Shaping a nanobody against hemolysin

The starting design is a 120-residue nanobody with no reliably predicted way of sitting on its target, a hemolysin from Pseudomonadota (possibly just one domain of it). All structures and binding outcomes here come from a computer model's view of the interface, and none is measured.

Target sequence: MSHNQYQQFNVGPGGALLNNSATLVNTQLAGYISGNPNLKNGSARIILNEVTQPNPSQLRGYLEVAGQRAQVVIANPWGITCSGCGFINTPQATLTTARRN

Starting nanobody: QVQLQESGGGSVQAGGSLRLSCVASGSFFSNLNFDWYRQAPGKQRELVAGIRSDGDTYYGDFVKGRFTISRDNAKNTVYLQMDSLKPEDTAVYYCAAYREHGGLIDLDYWGHGTQVTVSS

A model of the two together, with the target as the first chain:
Amino acid sequence: MSHNQYQQFNVGPGGALLNNSATLVNTQLAGYISGNPNLKNGSARIILNEVTQPNPSQLRGYLEVAGQRAQVVIANPWGITCSGCGFINTPQATLTTARRN
Amino acid sequence: QVQLQESGGGSVQAGGSLRLSCVASGSFFSNLNFDWYRQAPGKQRELVAGIRSDGDTYYGDFVKGRFTISRDNAKNTVYLQMDSLKPEDTAVYYCAAYREHGGLIDLDYWGHGTQVTVSS
Repeated sequence: MSHNQYQQFNVGPGGALLNNSATLVNTQLAGYISGNPNLKNGSARIILNEVTQPNPSQLRGYLEVAGQRAQVVIANPWGITCSGCGFINTPQATLTTARRN
Repeated sequence: QVQLQESGGGSVQAGGSLRLSCVASGSFFSNLNFDWYRQAPGKQRELVAGIRSDGDTYYGDFVKGRFTISRDNAKNTVYLQMDSLKPEDTAVYYCAAYREHGGLIDLDYWGHGTQVTVSS
């Protein structure tokens, strides 16, 4: 599991990528991108994205997992809004306002 | 909150050179990765080159050693040196920036583009 913490987590109309590849990879949204240097032990099967500041998430475009297909979790206690959002290369996307504690 | 401004485009004869610049403002430059893309009329956007925050570079296959990407963190600028230009390189060239904070890449940080025209 990859566990990432953010002050804010948003996806604009242009979309966003979660880079789950250790090497150069082709993506639907952006073509080729370089590998993620933080994947020291390879790709994750679950990508947890936790918002730790009081910034509600706005999802206004597609979120693509680049590389190895993975489950996506977005956790934001301050709220998550989907307006024209979508997901690419993930078997399951979970949007939750549950706290970790 | 990154603003990107490309410059250095123009017209040049085949075999000539151009140097594109992309100046980033409004964010920490040193934590950003940058890509150059190009798009000709009626064609799909394609990756030209990219440079990561650690200095690693990568290139599209069509580049074949003719272009060099670099960055100057002190000037908040990314460069694309384009040598041995061909008419097929005619396109609008876009700079794009993204953060690798947790692997998240935000695709809304694009410049407005700069035109490159290569005449035979």

Numbering runs sequentially along each chain, without an antibody scheme. Residues belong to the nanobody unless marked as the target's.

What happens when Tyr58 to Phe in CDR2 joins Glu100 to Gln and Ile105 to Arg in CDR3? The original residues have no dependable contacts. The set is predicted to improve binding and becomes the running best. Phe58 rests on target Ser34, and Gln100 hydrogen-bonds to target Asn36. Arg105 pairs backbones with target Leu17, lies against target Ile33 and hydrogen-bonds to target Ser34. Any of the three may contribute.

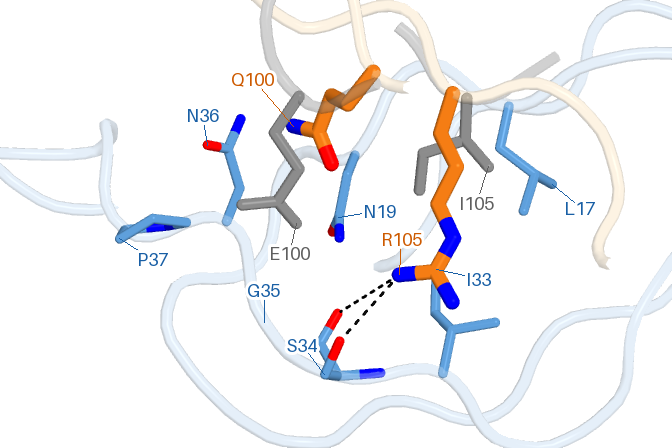
Ile105 to Arg and Glu100 to Gln, with old side chains gray, new ones orange, and target residues including Leu17, Ser34 and Asn36 blue. Each close-up shows one of several predicted models, with close polar atoms joined by dashes; only those that persist from model to model count as bonds in the text.

How do Tyr98 to Ser, Arg105 to Asp and Leu107 to Ile fare together? Tyr98 grazes target Ser34, Arg105 bonds to it, and Leu107 touches target Gly14, Gly15, Leu17 and Leu29. This is a far poorer predicted binder, with no reliable placement. Losing arginine's reach is one possible cause.

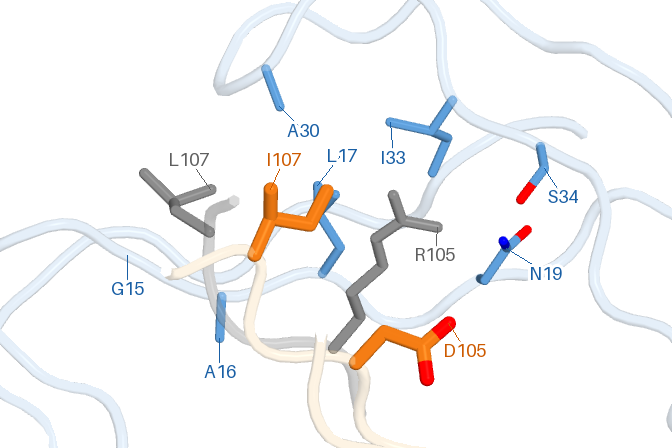
Leu107 to Ile and Arg105 to Asp near target Gly15, Leu17 and Ser34.

What does Gly103 to Tyr do? The glycine backbone hydrogen-bonds to target Tyr6 and Asn19. The substitution is predicted to improve binding and is carried forward. Tyr103 keeps the backbone pairing with target Asn19, hydrogen-bonds to target Ser2 and nestles among target Asn4, Leu18, Asn20, Leu39 and Ile47. It probably fills space that glycine leaves empty.

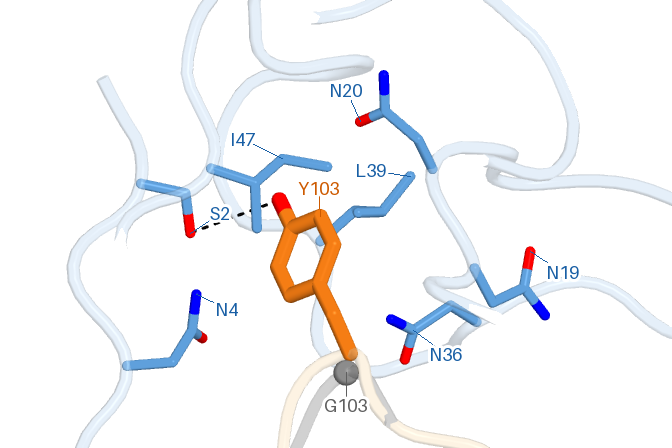
Gly103 to Tyr among target Ser2, Asn4, Leu39 and Ile47.

What follows from Arg105 to Ile? Arginine lies along target Leu17 and Ile33 and hydrogen-bonds to target Ser34. The change is predicted to impair binding greatly. Isoleucine keeps the backbone pairing and touches target Leu17 and Asn19, but seems too short to reach target Ile33 and Ser34. Asp35 and Leu47 also lose hold of that serine.

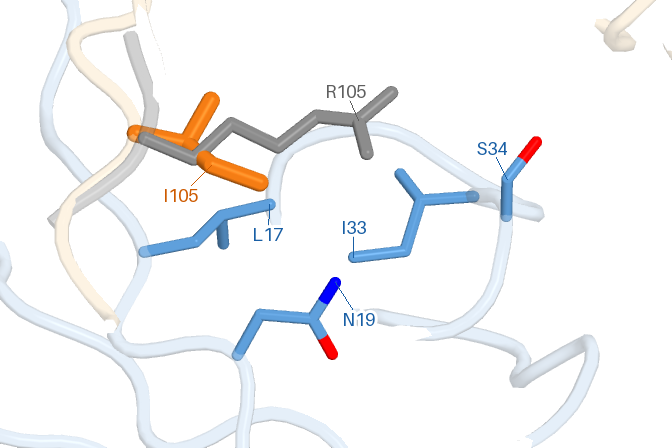
Arg105 to Ile beside target Leu17, Asn19, Ile33 and Ser34.

And Arg105 to Ala, starting from those same contacts? The result is a much poorer predicted binder than the running best. Alanine retains only the backbone pairing with target Leu17, again suggesting that contact around target Ile33 and Ser34 matters.

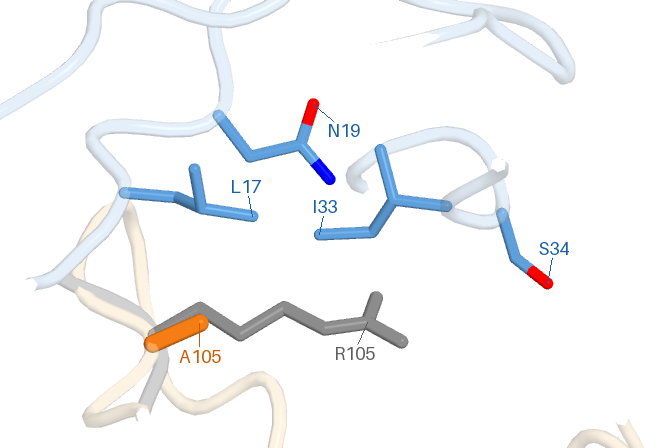
Arg105 to Ala beside target Leu17, Ile33 and Ser34.

What about Gly102 to Thr, Tyr103 to Ser and Leu104 to Phe? Gly102's backbone bonds to target Asn36 and Asn38, Tyr103 occupies the patch around target Leu18 and Ile47, and Leu104 touches target Tyr6, Phe9 and Leu18. The combination is predicted to impair binding. Thr102 adds hydrogen bonds to target Asn4 and Tyr6, and Phe104 adds contact with target Ala16, but Ser103 loses tyrosine's packing, which may outweigh those gains.

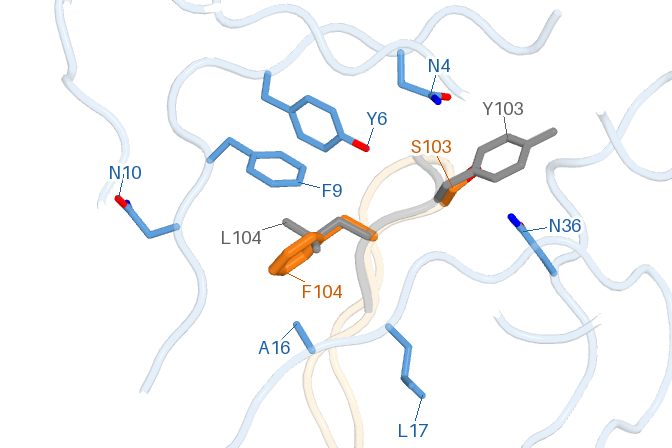
Tyr103 to Ser and Leu104 to Phe near target Asn4, Tyr6, Phe9 and Ala16.

How does Arg52 to Tyr fare, where arginine leans on target Pro37? Predicted binding is about the same, so arginine stays. Tyrosine keeps that contact and hydrogen-bonds to the backbone of target Gly35, with no evident benefit.

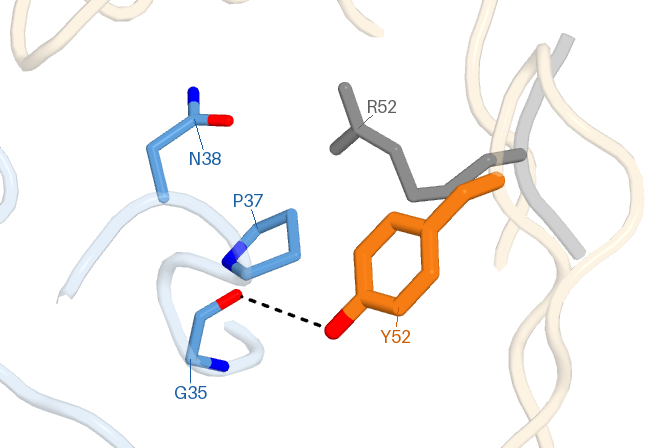
Arg52 to Tyr beside target Gly35, Pro37 and Asn38.

What comes of Tyr98 to His, Gln100 to Glu and Tyr103 to Ile? In the running best, these residues hydrogen-bond to target Ser34, Asn36 and Ser2, respectively. The design is a poorer predicted binder. Those bonds disappear, as do Gly102's, although Ile103 preserves much of the packing. The lost polar contacts may be responsible, but no single substitution can be blamed.

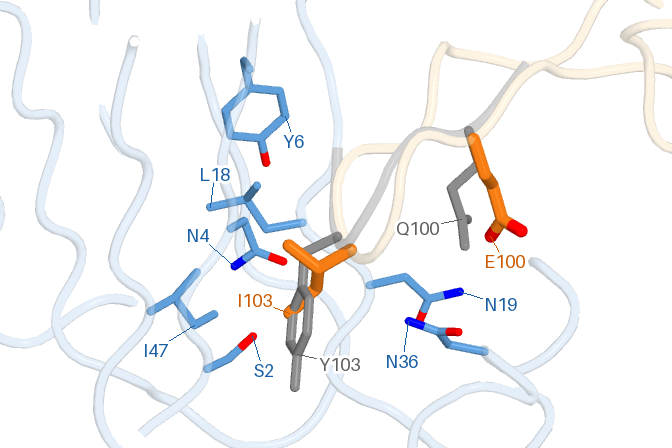
Tyr103 to Ile and Gln100 to Glu near target Ser2, Asn19 and Asn36.

What does Tyr103 to Asn do alone, replacing the ring that spans target Ser2, Leu18, Leu39 and Ile47? Predicted binding holds roughly level, and tyrosine is retained. Asparagine still touches target Leu18 and Ile47, and new hydrogen bonds to target Asn4 and Asn19 may offset its smaller surface.

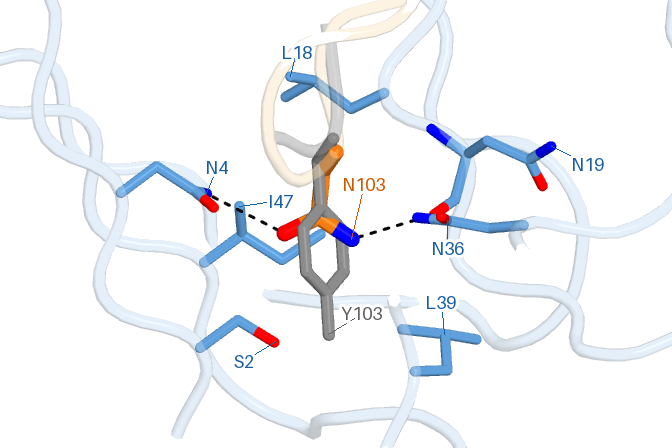
Tyr103 to Asn among target Asn4, Leu18, Asn19 and Ile47.

How about Asp35 to Glu in CDR1, with Arg52 to Ser and Tyr103 to Ser? Asp35 bonds to target Ser34, Arg52 touches target Pro37, and Tyr103 covers its patch. Together they are predicted to impair binding. Glu35 keeps its bond, Ser52 makes no lasting contact, and Ser103 bonds to target Asn4 without tyrosine's packing. Reduced packing at either serine could explain the drop.

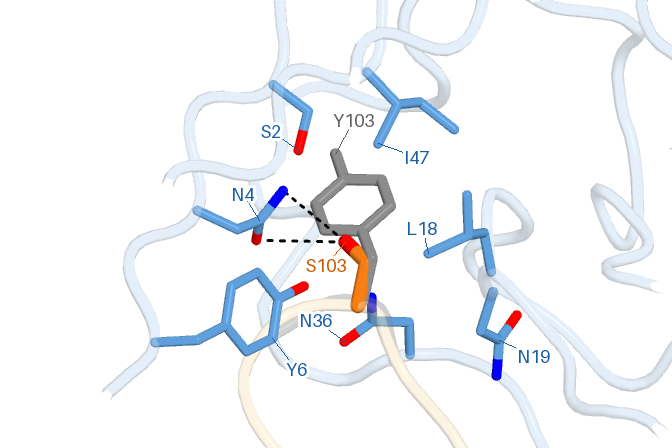
Tyr103 to Ser near target Asn4, Tyr6, Leu18 and Ile47.

What is the effect of Gly102 to Glu, where the backbone bonds to target Asn36 and Asn38? It gives a comparable predicted binder and is not adopted. Glutamate keeps those bonds and lies against target Asn4 and Tyr6, so there appears to be room for a side chain but little need for one.

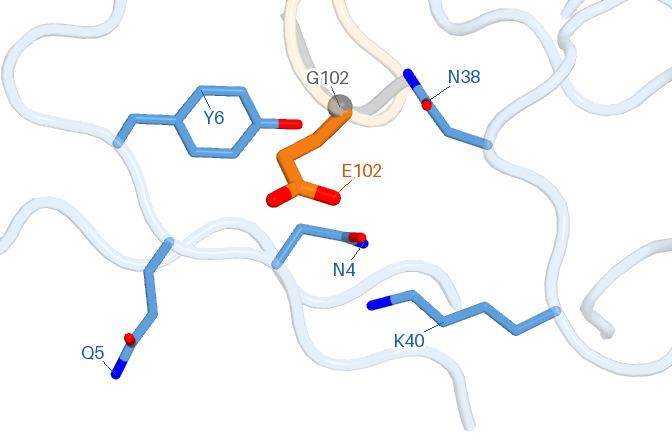
Gly102 to Glu beside target Asn4, Tyr6 and Asn38.

What if Tyr103 to Asp puts a charge where the ring meets target Leu18 and Ile47? Predicted binding is essentially unchanged, and tyrosine stays. Aspartate gives up most of the packing but hydrogen-bonds to target Ser2, Asn4 and Asn36. This partly polar patch seems to accept such a trade.

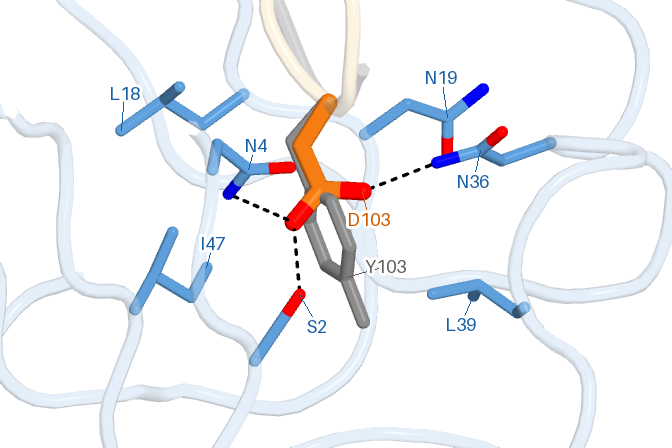
Tyr103 to Asp among target Ser2, Asn4 and Asn36.

Where do Tyr103 to Ser, Leu104 to Ala and Arg105 to His lead? This stretch pairs backbones with target Leu17 and Asn19, while its side chains reach target Ile47, Phe9 and Ile33. The set is predicted to impair binding severely, and no dependable arrangement emerges. Shortening three neighbors at once probably removes too much support.

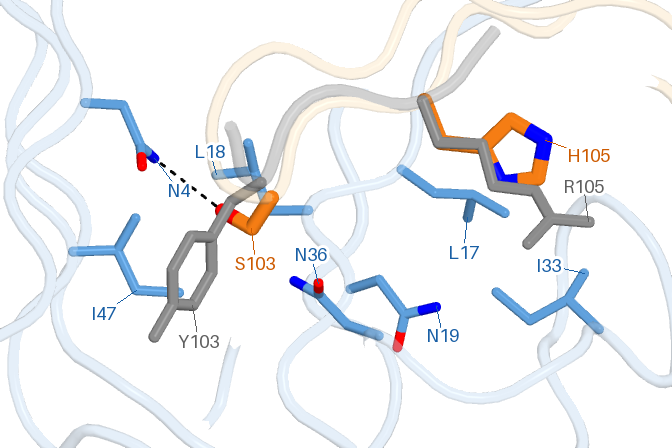
Tyr103 to Ser and Arg105 to His near target Leu17, Asn19, Ile33 and Ile47.

What does Asp108 to Tyr do, given that aspartate has no persistent target contact? This is a far better predicted binder and becomes the running best. Tyr108 lies against target Ile33 and hydrogen-bonds to the backbone of target Ser34, while Leu107 gains contact with target Ala16 and Leu29. Arg105 gives up its bonds to target Ser34. The ring's added nonpolar contact plausibly more than repays that loss.

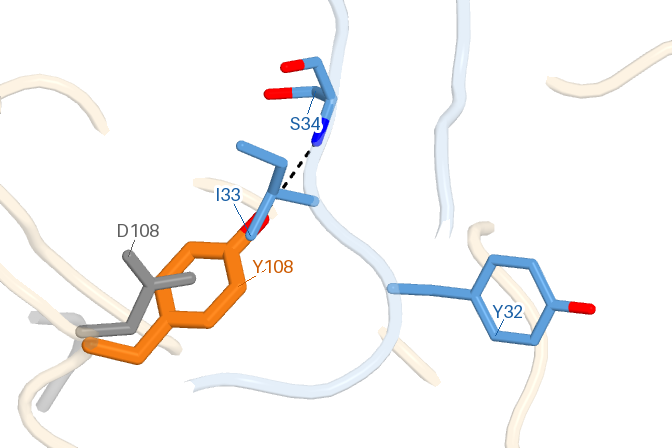
Asp108 to Tyr beside target Tyr32, Ile33 and Ser34.

How does Tyr103 to Ile fare in this setting, where tyrosine still covers the patch around target Leu18? Predicted binding is much the same, so tyrosine remains. Isoleucine misses target Ser2 and Leu39 but touches target Asn4, Leu18, Asn19, Asn20 and Ile47, which apparently suffices.

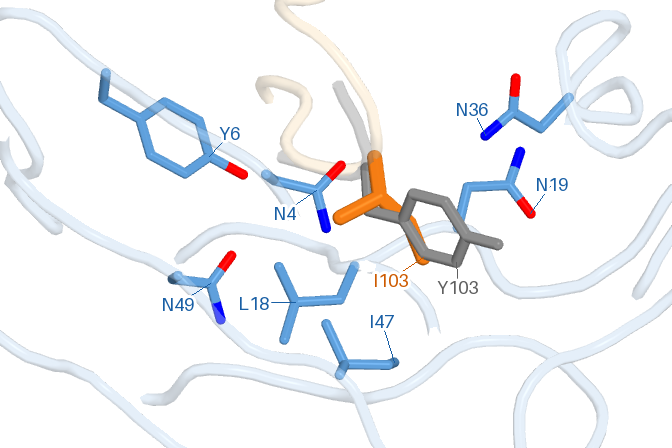
Tyr103 to Ile among target Asn4, Leu18, Asn19 and Ile47.

And Tyr103 to Gly, at that same patch? It is predicted to impair binding sharply. Only the backbone pairing with target Asn19 survives at this position, and Tyr98 and Gly102 lose hydrogen bonds too. An empty patch and a more flexible loop are likely reasons.

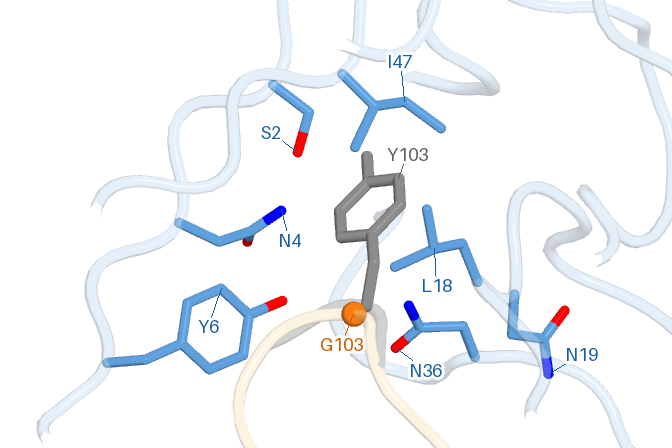
Tyr103 to Gly near target Leu18, Asn19 and Ile47.

What happens with Leu107 to Val, where leucine touches target Gly15, Ala16, Leu17 and Leu29? The design is a poorer predicted binder. Valine touches only target Ala30, and is probably too short to fill leucine's nonpolar site.

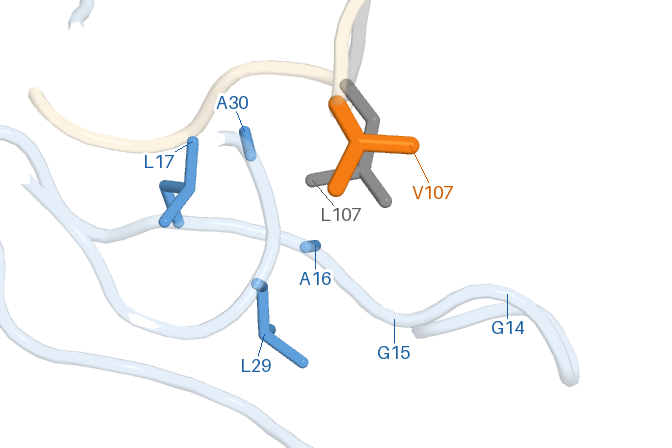
Leu107 to Val near target Gly15, Leu17, Leu29 and Ala30.

The best design overall carries Tyr58 to Phe, Glu100 to Gln, Gly103 to Tyr, Ile105 to Arg and Asp108 to Tyr. It is a far better predicted binder than the start, with a confidently modelled interface.

Its sequence: QVQLQESGGGSVQAGGSLRLSCVASGSFFSNLNFDWYRQAPGKQRELVAGIRSDGDTFYGDFVKGRFTISRDNAKNTVYLQMDSLKPEDTAVYYCAAYRQHGYLRDLYYWGHGTQVTVSS

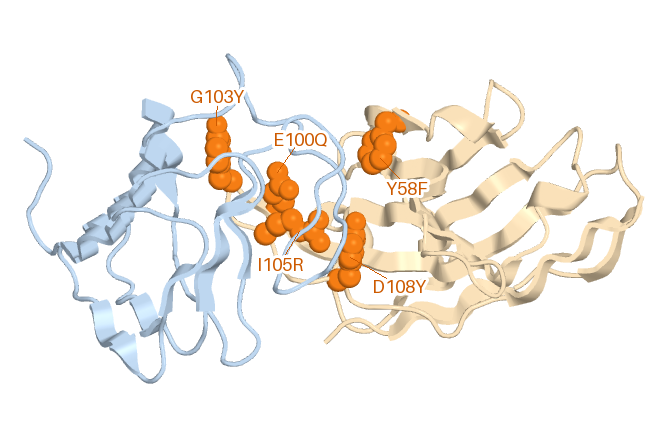
The whole final complex, with the target pale blue, the nanobody pale orange and side chains that differ from the start as orange spheres.

The predictions favor a CDR3 that pairs its backbone with the target strand at Leu17 and Asn19 and fills the surfaces on either side. Position 103 needs a side chain that packs or hydrogen-bonds well: Ile, Asn and Asp each roughly match Tyr. Long-reaching Arg is favored at 105, nonpolar Leu at 107 and aromatic Tyr at 108, together covering target Leu17, Leu29, Ile33 and Ser34. Leu104 meets target Tyr6 and Phe9, while Asp35, Phe58 and Tyr98 surround target Ser34 and Gln100 bonds to target Asn36, though their separate contributions are untested.

The predictions argue against Gly at 103, Ile or Ala at 105, and Val at 107. Ser at 103 is suspect too, although it appears only alongside other substitutions. Extra contacts from Tyr at 52 or Glu at 102 bring no predicted gain, so the priority is to keep the CDR3 side chains at 103, 105, 107 and 108 well seated against the target.